# Substitutions in a nanobody designed against a DUF2958 protein

The target is a DUF2958 domain-containing protein from Acidobacteriota.

Target sequence: MPVRDIFPNGVRQSLPPLHSQEGLSDPIVHLKFFTRDADWSWYVTEGSPKGDDFVFFGFVVGLEEEWGHFSLSELTEARGPSGFPIERDLHFKPDRFSRVMAEHRLNAQLEE

Starting nanobody (VHH), numbered sequentially along the chain: EVQLVESGGGLVQAGGSLRLSCVASGITISDHLMAWYRQPPGNERDWVATILDDDTIYADSVKGRFTVSRDNAKNTLYLQMNSLEPEDTATYYCWDGNEQIWGQGTLVTVSS

The predicted pose of the binder on its target:
Amino acid sequence: MPVRDIFPNGVRQSLPPLHSQEGLSDPIVHLKFFTRDADWSWYVTEGSPKGDDFVFFGFVVGLEEEWGHFSLSELTEARGPSGFPIERDLHFKPDRFSRVMAEHRLNAQLEE
Amino acid sequence: EVQLVESGGGLVQAGGSLRLSCVASGITISDHLMAWYRQPPGNERDWVATILDDDTIYADSVKGRFTVSRDNAKNTLYLQMNSLEPEDTATYYCWDGNEQIWGQGTLVTVSS
């Protein structure tokens, strides 16, 4: 199936701006992006427009795990090893980071 | 039917206070991510505040003046607005992040 707009305006408007959760030990995760054909996940806590693009802040889980910034254009251009685009998890429910990661790790164990 | 209904908006002088209410029906919001947004006239909808469990976060422009809370027994979300400024003039919307639904909005006008 073709990848549609992974970050529609309604979702964009609901995301708190960059730095809104700065300093919180257990921030709220609002969105999840993922790869269908690899084990990469982007757990987004906040974001803001930057020029014609959009910059997210979140926790990225791939070969390693780290907090960082990444752009909508980077996500839109990226492809997994089998050529699949990055997708937004349409069933993701916002939750605090600690609970999101507990579920992430449980799901990873069940796939083994 | 699931609904969020805001009330409590009105005309108030600068320096004044208002309390907005958002009554939920058809769902229980006690464990949901809930938020307030506002749309100033002629502008985009801006994030104001979020509550999840006992954690609250606020936009910088309202920190120290606005307080979000909820009453689980009444299934109601509140926004207490103090020290109001003309720049706070907007339609205020309640949002349920788990259900991804909006209320109809309640207009707040702050006169100088």
């Amino acid at each position: 199936m073709p990848v549609r707009d992974i970050f529609p305006n309604g979702v964009r408007q609901s995301l708190p701006p960059l730095h809104s959760q700065e300093g919180l030990s257990d921030p709220i995760v609002h969105l999840k992006f993922f790869t269908r054909d690899a084990d990469w996940s982007w757990y987004v806590t906040e974001g803001s427009p930057k020029g014609d693009d959009f910059v997210f802040f979140g926790f990225v889980v791939g070969l390693e795990e780290e907090w960082g910034h990444f752009s909508l254009s980077e996500l839109t251009e990226a492809r997994g090893p089998s050529g699949f685009p990055i997708e937004r998890d349409l069933h993701f429910k916002p939750d605090r980071f600690s609970r999101v990661m507990a579920e992430h790790r449980l799901n990873a164990q069940l796939e083994e | 039917e699931v609904q969020l209904v805001e009330s409590g908006g009105g005309l108030v002088q600068a320096g004044g206070s208002l309390r907005l209410s958002c009554v939920a029906s058809g769902i229980t919001i006690s464990d949901h991510l809930m938020a307030w947004y506002r749309q100033p006239p002629g502008n985009e909808r801006d994030w104001v505040a979020t509550i999840l469990d006992d954690d609250t976060i606020y936009a910088d422009s309202v920190k120290g003046r606005f307080t979000v809370s909820r009453d689980n027994a009444k299934n109601t979300l509140y926004l207490q607005m103090n020290s109001l400024e003309p720049e706070d003039t907007a339609t205020y919307y309640c949002w349920d992040g788990n259900e991804q639904i909006w209320g109809q909005g309640t207009l707040v006008t702050v006169s100088s």

All structures and effects on binding come from computational prediction, and none is measured.

## Charged contacts in CDR2 and CDR3

Round 1 evaluates D53E in CDR2 with Q100E in CDR3. This binder is predicted to bind more strongly than the starting design and becomes the baseline. E53 keeps the aspartate's salt bridges to target R96 and R99, though it no longer packs against R96. Q100 has no steady partner, whereas E100 pairs with target R88, and framework W102 now meets target S14. The added charge pair plausibly helps, but neither substitution is tested alone.

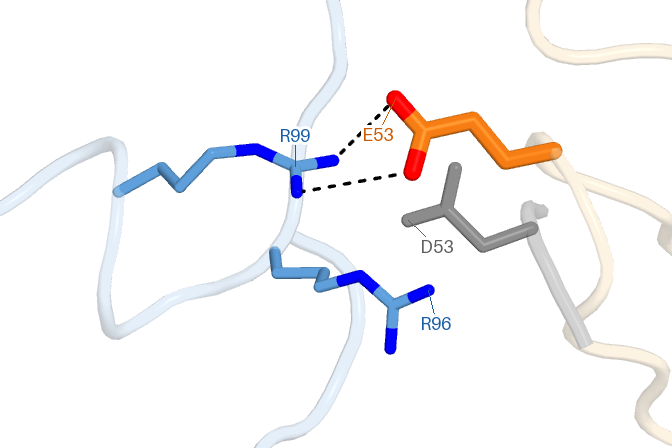
D53E beside target R96 and R99, with the old side chain in gray, the new one in orange and target residues in blue. The close-ups each come from a single predicted structure, whose polar contacts are dashed; the text counts only contacts that most of the models share.

In round 2, the variant with E53Y in CDR2 and N98D and E100Y in CDR3 looks like a far worse binder than the baseline in the prediction. It cannot be placed reliably on the target. Tyrosine lacks the charge that pairs E53 with target R96 and R99, and E100 with target R88, which may explain the loss. N98D also adds charge where the binder grazes target K93 and P94.

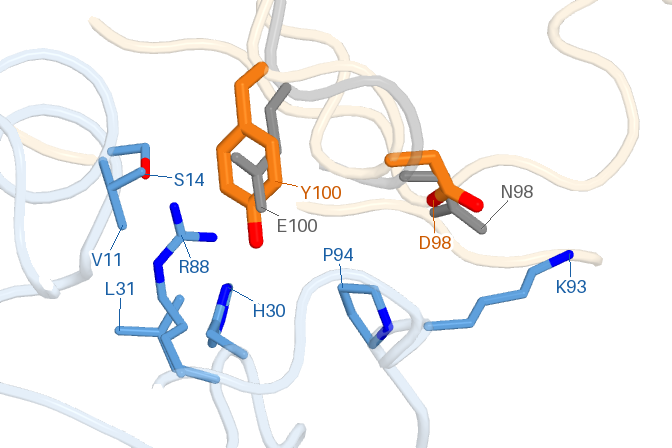
E100Y and N98D, with target residues including R88, K93 and P94.

For round 3, our model estimates that L52Q in CDR2, with G97N and N98E in CDR3, greatly diminishes binding. No dependable pose emerges. In the baseline, L52 rests against target I28 and D95, and a polar glutamine may be a poor partner for the isoleucine. The other substitutions enlarge residues that lightly touch target P94, so the cause remains open.

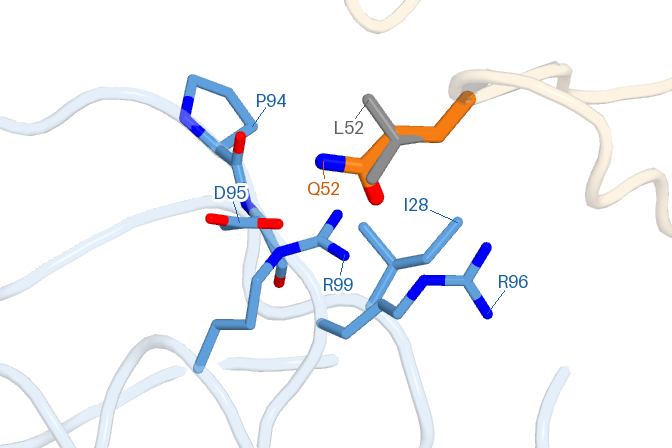
L52Q laid onto the earlier design's pose, near target I28, D95 and R96.

## Packing around target L24, I28 and P94

With D55S and I57S in CDR2, in round 4, affinity for the target is expected to fall sharply. The baseline's D55 forms a salt bridge with target R96, and its I57 lies against target Q21 and L24. Serine supplies neither the charge nor the nonpolar bulk. Either loss could matter, although the variant's position is too uncertain to show which.

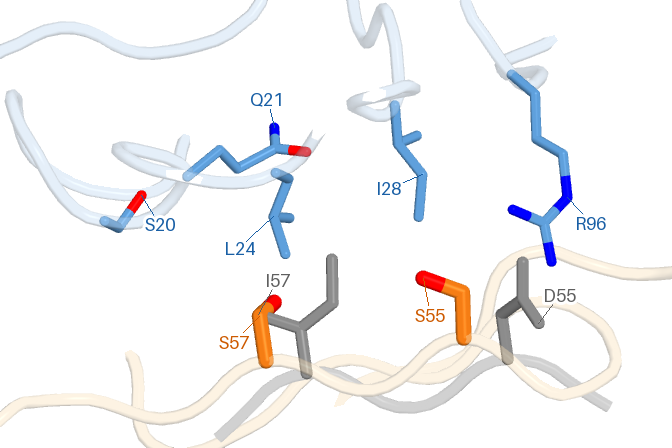
I57S and D55S, with target Q21, L24 and R96 among the residues drawn.

Round 5 evaluates L33V in CDR1, I57L in CDR2 and G97F in CDR3. This binder is predicted to bind much more weakly than the baseline and has no credible docked arrangement. Valine shortens a side chain that touches target I28, H30 and P94, while leucine moves the branch point of the one facing target Q21 and L24. Replacing glycine with phenylalanine could crowd target P94 or restrict the binder's loop. These effects cannot be separated here.

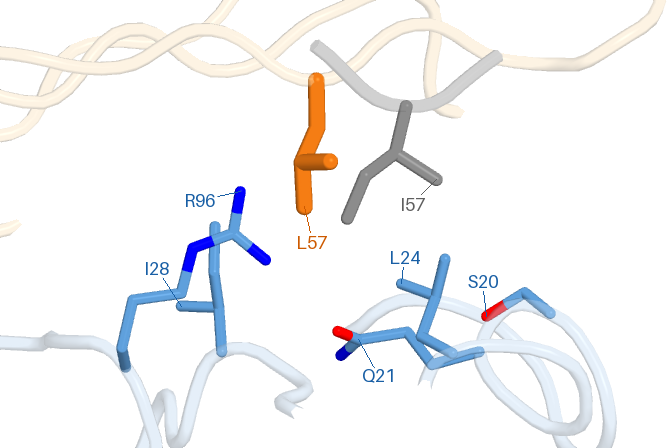
I57L near target S20, Q21 and L24.

The round 6 variant, with L33W in CDR1 and W95N and E100V in CDR3, looks like a far poorer binder when modelled. Its contacts cannot be assigned with confidence. The substitutions put a bulky ring where L33 meets target I28, H30 and P94, remove the ring that covers target S14, and delete the charge paired with target R88. Any of these could disrupt the interface.

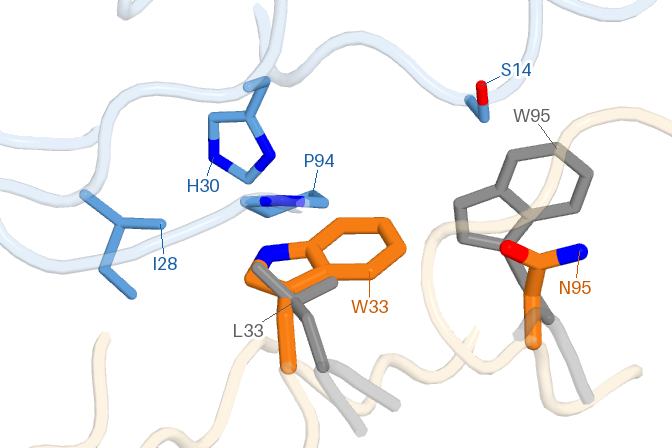
L33W and W95N, with target S14, I28, H30 and P94.

In round 7, our model estimates that N98L alone, in CDR3, severely reduces binding. The complex is no longer well defined. Because N98 only brushes target K93 and P94 in the baseline, its contacts do not explain so large an effect. Its small polar amide may support the loop's shape in a way that leucine cannot.

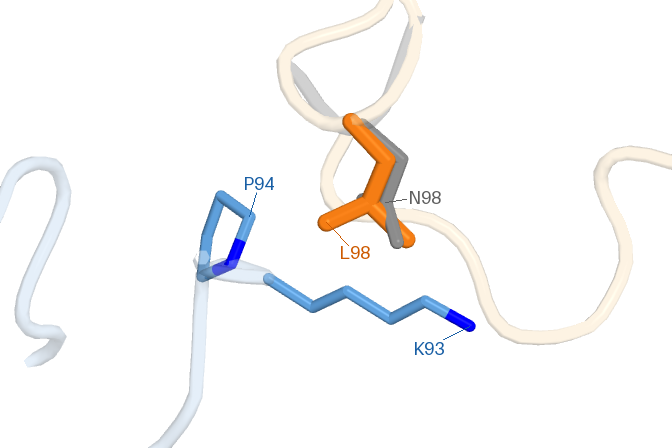
N98L laid onto the earlier design's pose, beside target K93 and P94.

If L33V in CDR1 is combined with L52I and E53L in CDR2, as in round 8, predicted affinity drops steeply, so the round 1 design remains the baseline. No trustworthy pose is available. E53L removes the charge facing target R96 and R99, a plausible cost. The other substitutions place beta-branched side chains where the binder's leucines meet target I28, which may also alter the fit.

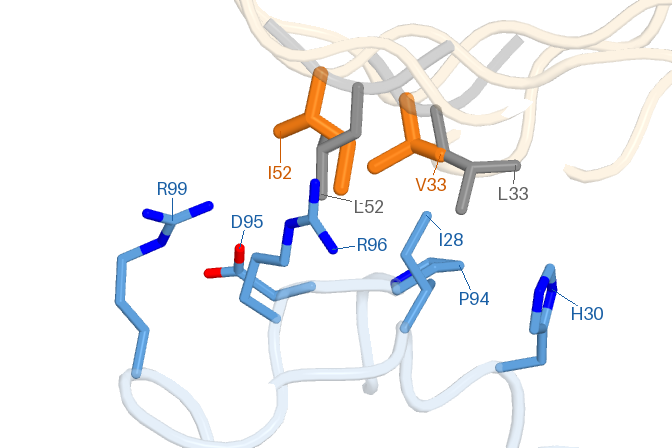
L52I and L33V, with target residues including I28, H30, P94 and D95.

## The surface around target R96

Round 9 evaluates D55Q in CDR2. This binder is predicted to bind more strongly than the baseline and replaces it. Position 55 gives up its salt bridge to target R96, and the longer, neutral glutamine instead hydrogen-bonds to the backbone of target D26 and lies against target I28 and R96. Binder E53 also loses its salt bridge to R96. In this background, the new hydrogen bond and packing appear to outweigh the lost charge pairing.

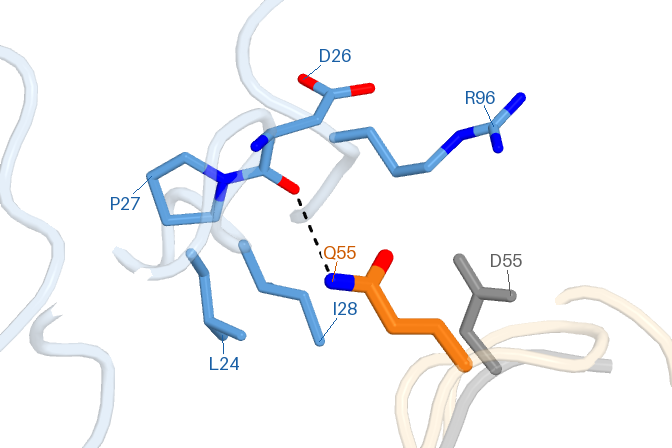
D55Q among target L24, D26, P27, I28 and R96.

In round 10, the variant with L33V in CDR1 and L52F and Q55D in CDR2 looks like a better binder in the prediction. It becomes the baseline, so glutamine at 55 is not carried forward. F52 keeps the leucine's contacts with target I28 and D95, and adds packing and a backbone hydrogen bond with target R96. V33 touches target I28 and P94, where L33 touches H30 and P94.

The restored D55 trades the contacts with target D26 and I28 for packing against L24 and a salt bridge to R96. Elsewhere in the binder, E53 regains its bridge to target R96, I57 meets target L24, and N98 makes a backbone hydrogen bond to target K93. A smaller residue at 33 may complement the larger ring at 52, since both face target I28, but no single substitution can be credited.

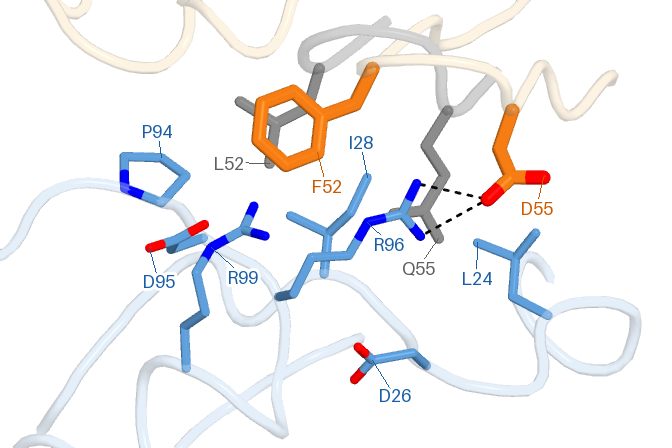
L52F and Q55D, with target residues including L24, D26, I28, D95 and R96.

For round 11, our model estimates that E53F in CDR2, with W95T and N98Y in CDR3, weakens binding greatly. The variant finds no convincing placement. Phenylalanine cannot form the glutamate's salt bridges to target R96 and R99, and threonine offers target S14 much less surface than tryptophan. Tyrosine, beside target K93 and P94, replaces an asparagine that round 7 already marks as sensitive.

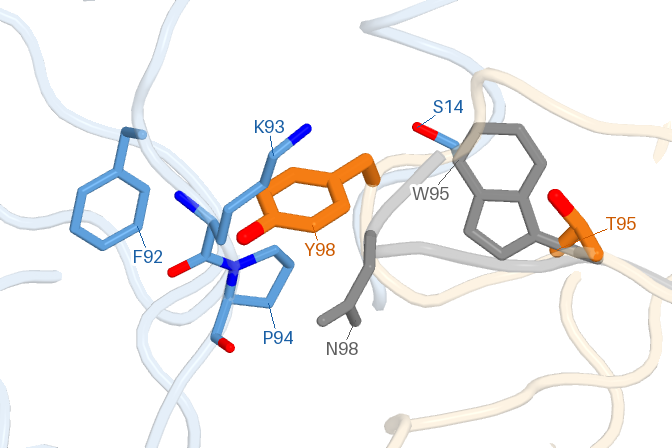
N98Y and W95T laid onto the earlier design's pose, with target S14, F92, K93 and P94.

## CDR2 near target L24 and CDR3 near target P94

With I57K in CDR2, in round 12, affinity is expected to decrease substantially. Lysine still reaches target L24 but loses the isoleucine's contact with target Q21. The effect spreads along the binder's loop: F52 loses its backbone hydrogen bond to target R96, and D55 no longer touches target L24. A branched nonpolar side chain at 57 seems to seat CDR2 better than a flexible, charged one.

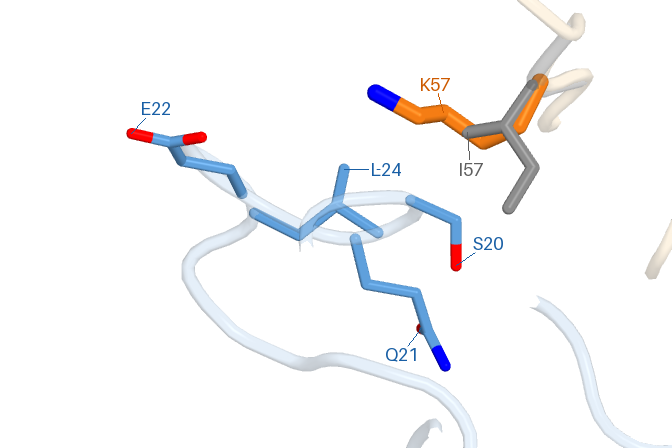
I57K beside target S20, Q21, E22 and L24.

Round 13 evaluates D55S in CDR2. This binder is predicted to bind about as strongly as the baseline, which is retained. Serine replaces the aspartate's salt bridge to target R96 with a hydrogen bond and gives up its packing against target L24 and R96. The neighboring binder residue D54 takes up a salt bridge to R96, which may compensate. This tolerance points toward I57S as the main cost in round 4, although the backgrounds differ.

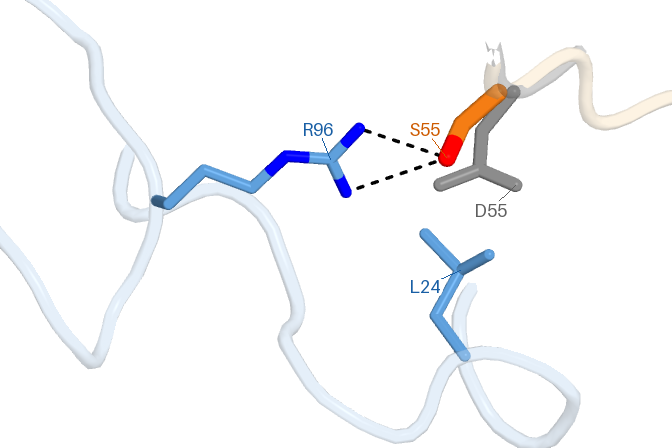
D55S with target L24 and R96.

The round 14 variant, with F52V, D54E and I57M all in CDR2, looks like a much worse binder when modelled. Its binding mode is unresolved. Valine is probably too short to span target I28, D95 and R96 as F52 does, and methionine offers target Q21 and L24 a flexible, unbranched chain. D54E keeps the charge of a residue with only marginal contact to target R96, though a contribution cannot be excluded.

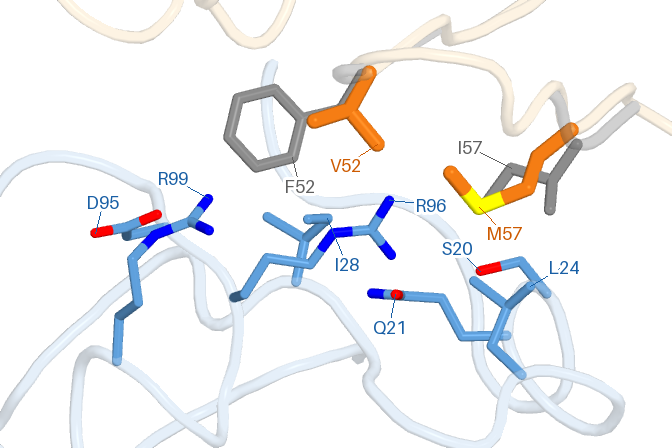
F52V and I57M, with target residues including Q21, L24, I28, D95 and R96.

In round 15, our model estimates that V33L in CDR1, with E53D and I57T in CDR2, strongly diminishes binding. L33 keeps target I28 and P94 and adds H30, while D53 still pairs with target R96 and R99. T57 holds target L24 but loses Q21. As with I57K, binder F52 loses its backbone hydrogen bond to target R96 and binder D55 leaves target L24. The shared pattern implicates position 57 without isolating it.

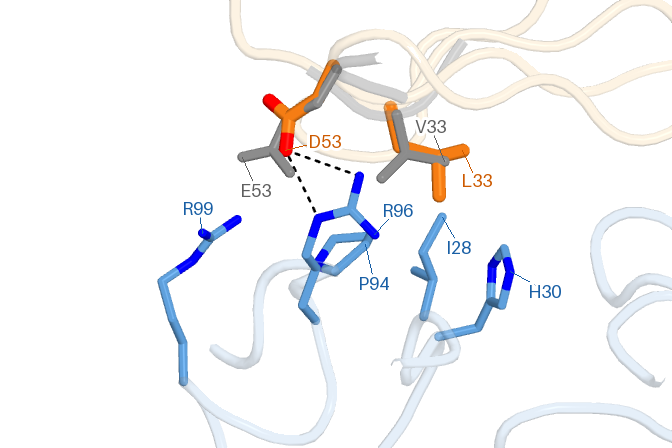
V33L and E53D, with target I28, H30, P94, R96 and R99.

With G97N in CDR3, in round 16, predicted affinity stays about level, and the substitution is not kept. Glycine only skims target P94, whereas asparagine settles against target H30 and P94. Framework Y37 gains a hydrogen bond to the backbone of target L15, but binder N98 loses its backbone hydrogen bond to target K93. These changes may cancel, and they make G97N a less likely cause of the loss in round 3.

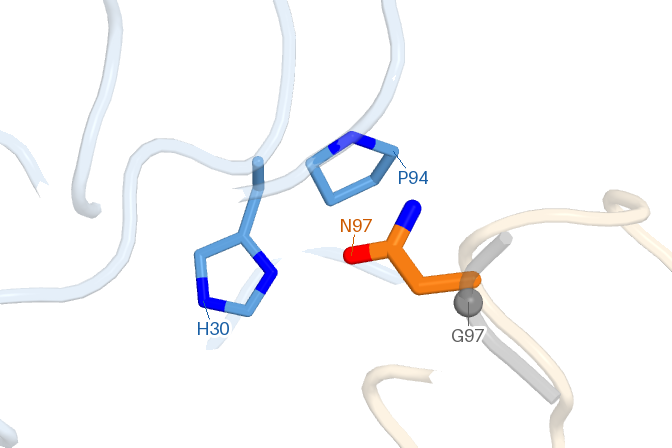
G97N beside target H30 and P94.

## The whole interface

The best design is that of round 10, which differs from the start by L33V, L52F, D53E and Q100E. It is predicted to bind far better than the starting nanobody, and its interface is modelled with moderate confidence.

Final sequence: EVQLVESGGGLVQAGGSLRLSCVASGITISDHVMAWYRQPPGNERDWVATIFEDDTIYADSVKGRFTVSRDNAKNTLYLQMNSLEPEDTATYYCWDGNEEIWGQGTLVTVSS

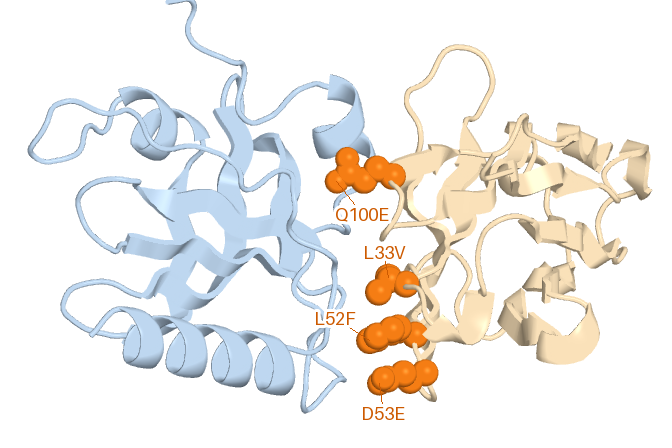
The whole final complex, with the target in pale blue, the binder in pale orange and the side chains that differ from the start as orange spheres.

The predictions favor closely fitted nonpolar side chains, flanked by acids that face the target's arginines. Binder V33 and F52 work as a pair around target I28, reaching P94, D95 and R96 between them, while binder I57 covers target Q21 and L24. Glutamate is favored at binder position 53, opposite target R96 and R99, and at 100, opposite target R88. The preferences at 33, 52, 53 and 100 all rest on combined substitutions.

Binder Y37, W95 and W102 gather around target S14, and binder W47 lies against target P16, P17 and S20, although none of these aromatic residues is tested alone. Binder position 55 is more permissive, accepting aspartate, glutamine or serine in the backgrounds where each is isolated, and position 97 accepts glycine or asparagine.

The predictions most clearly disfavor replacing binder I57 or N98. Every variant that changes either fares far worse, and I57K and N98L each do so alone. Combinations that remove the acid at 53 or 100, or the tryptophan at 95, also fare poorly. The favored binder keeps these residues and confines further variation to tolerant sites such as 55 and 97.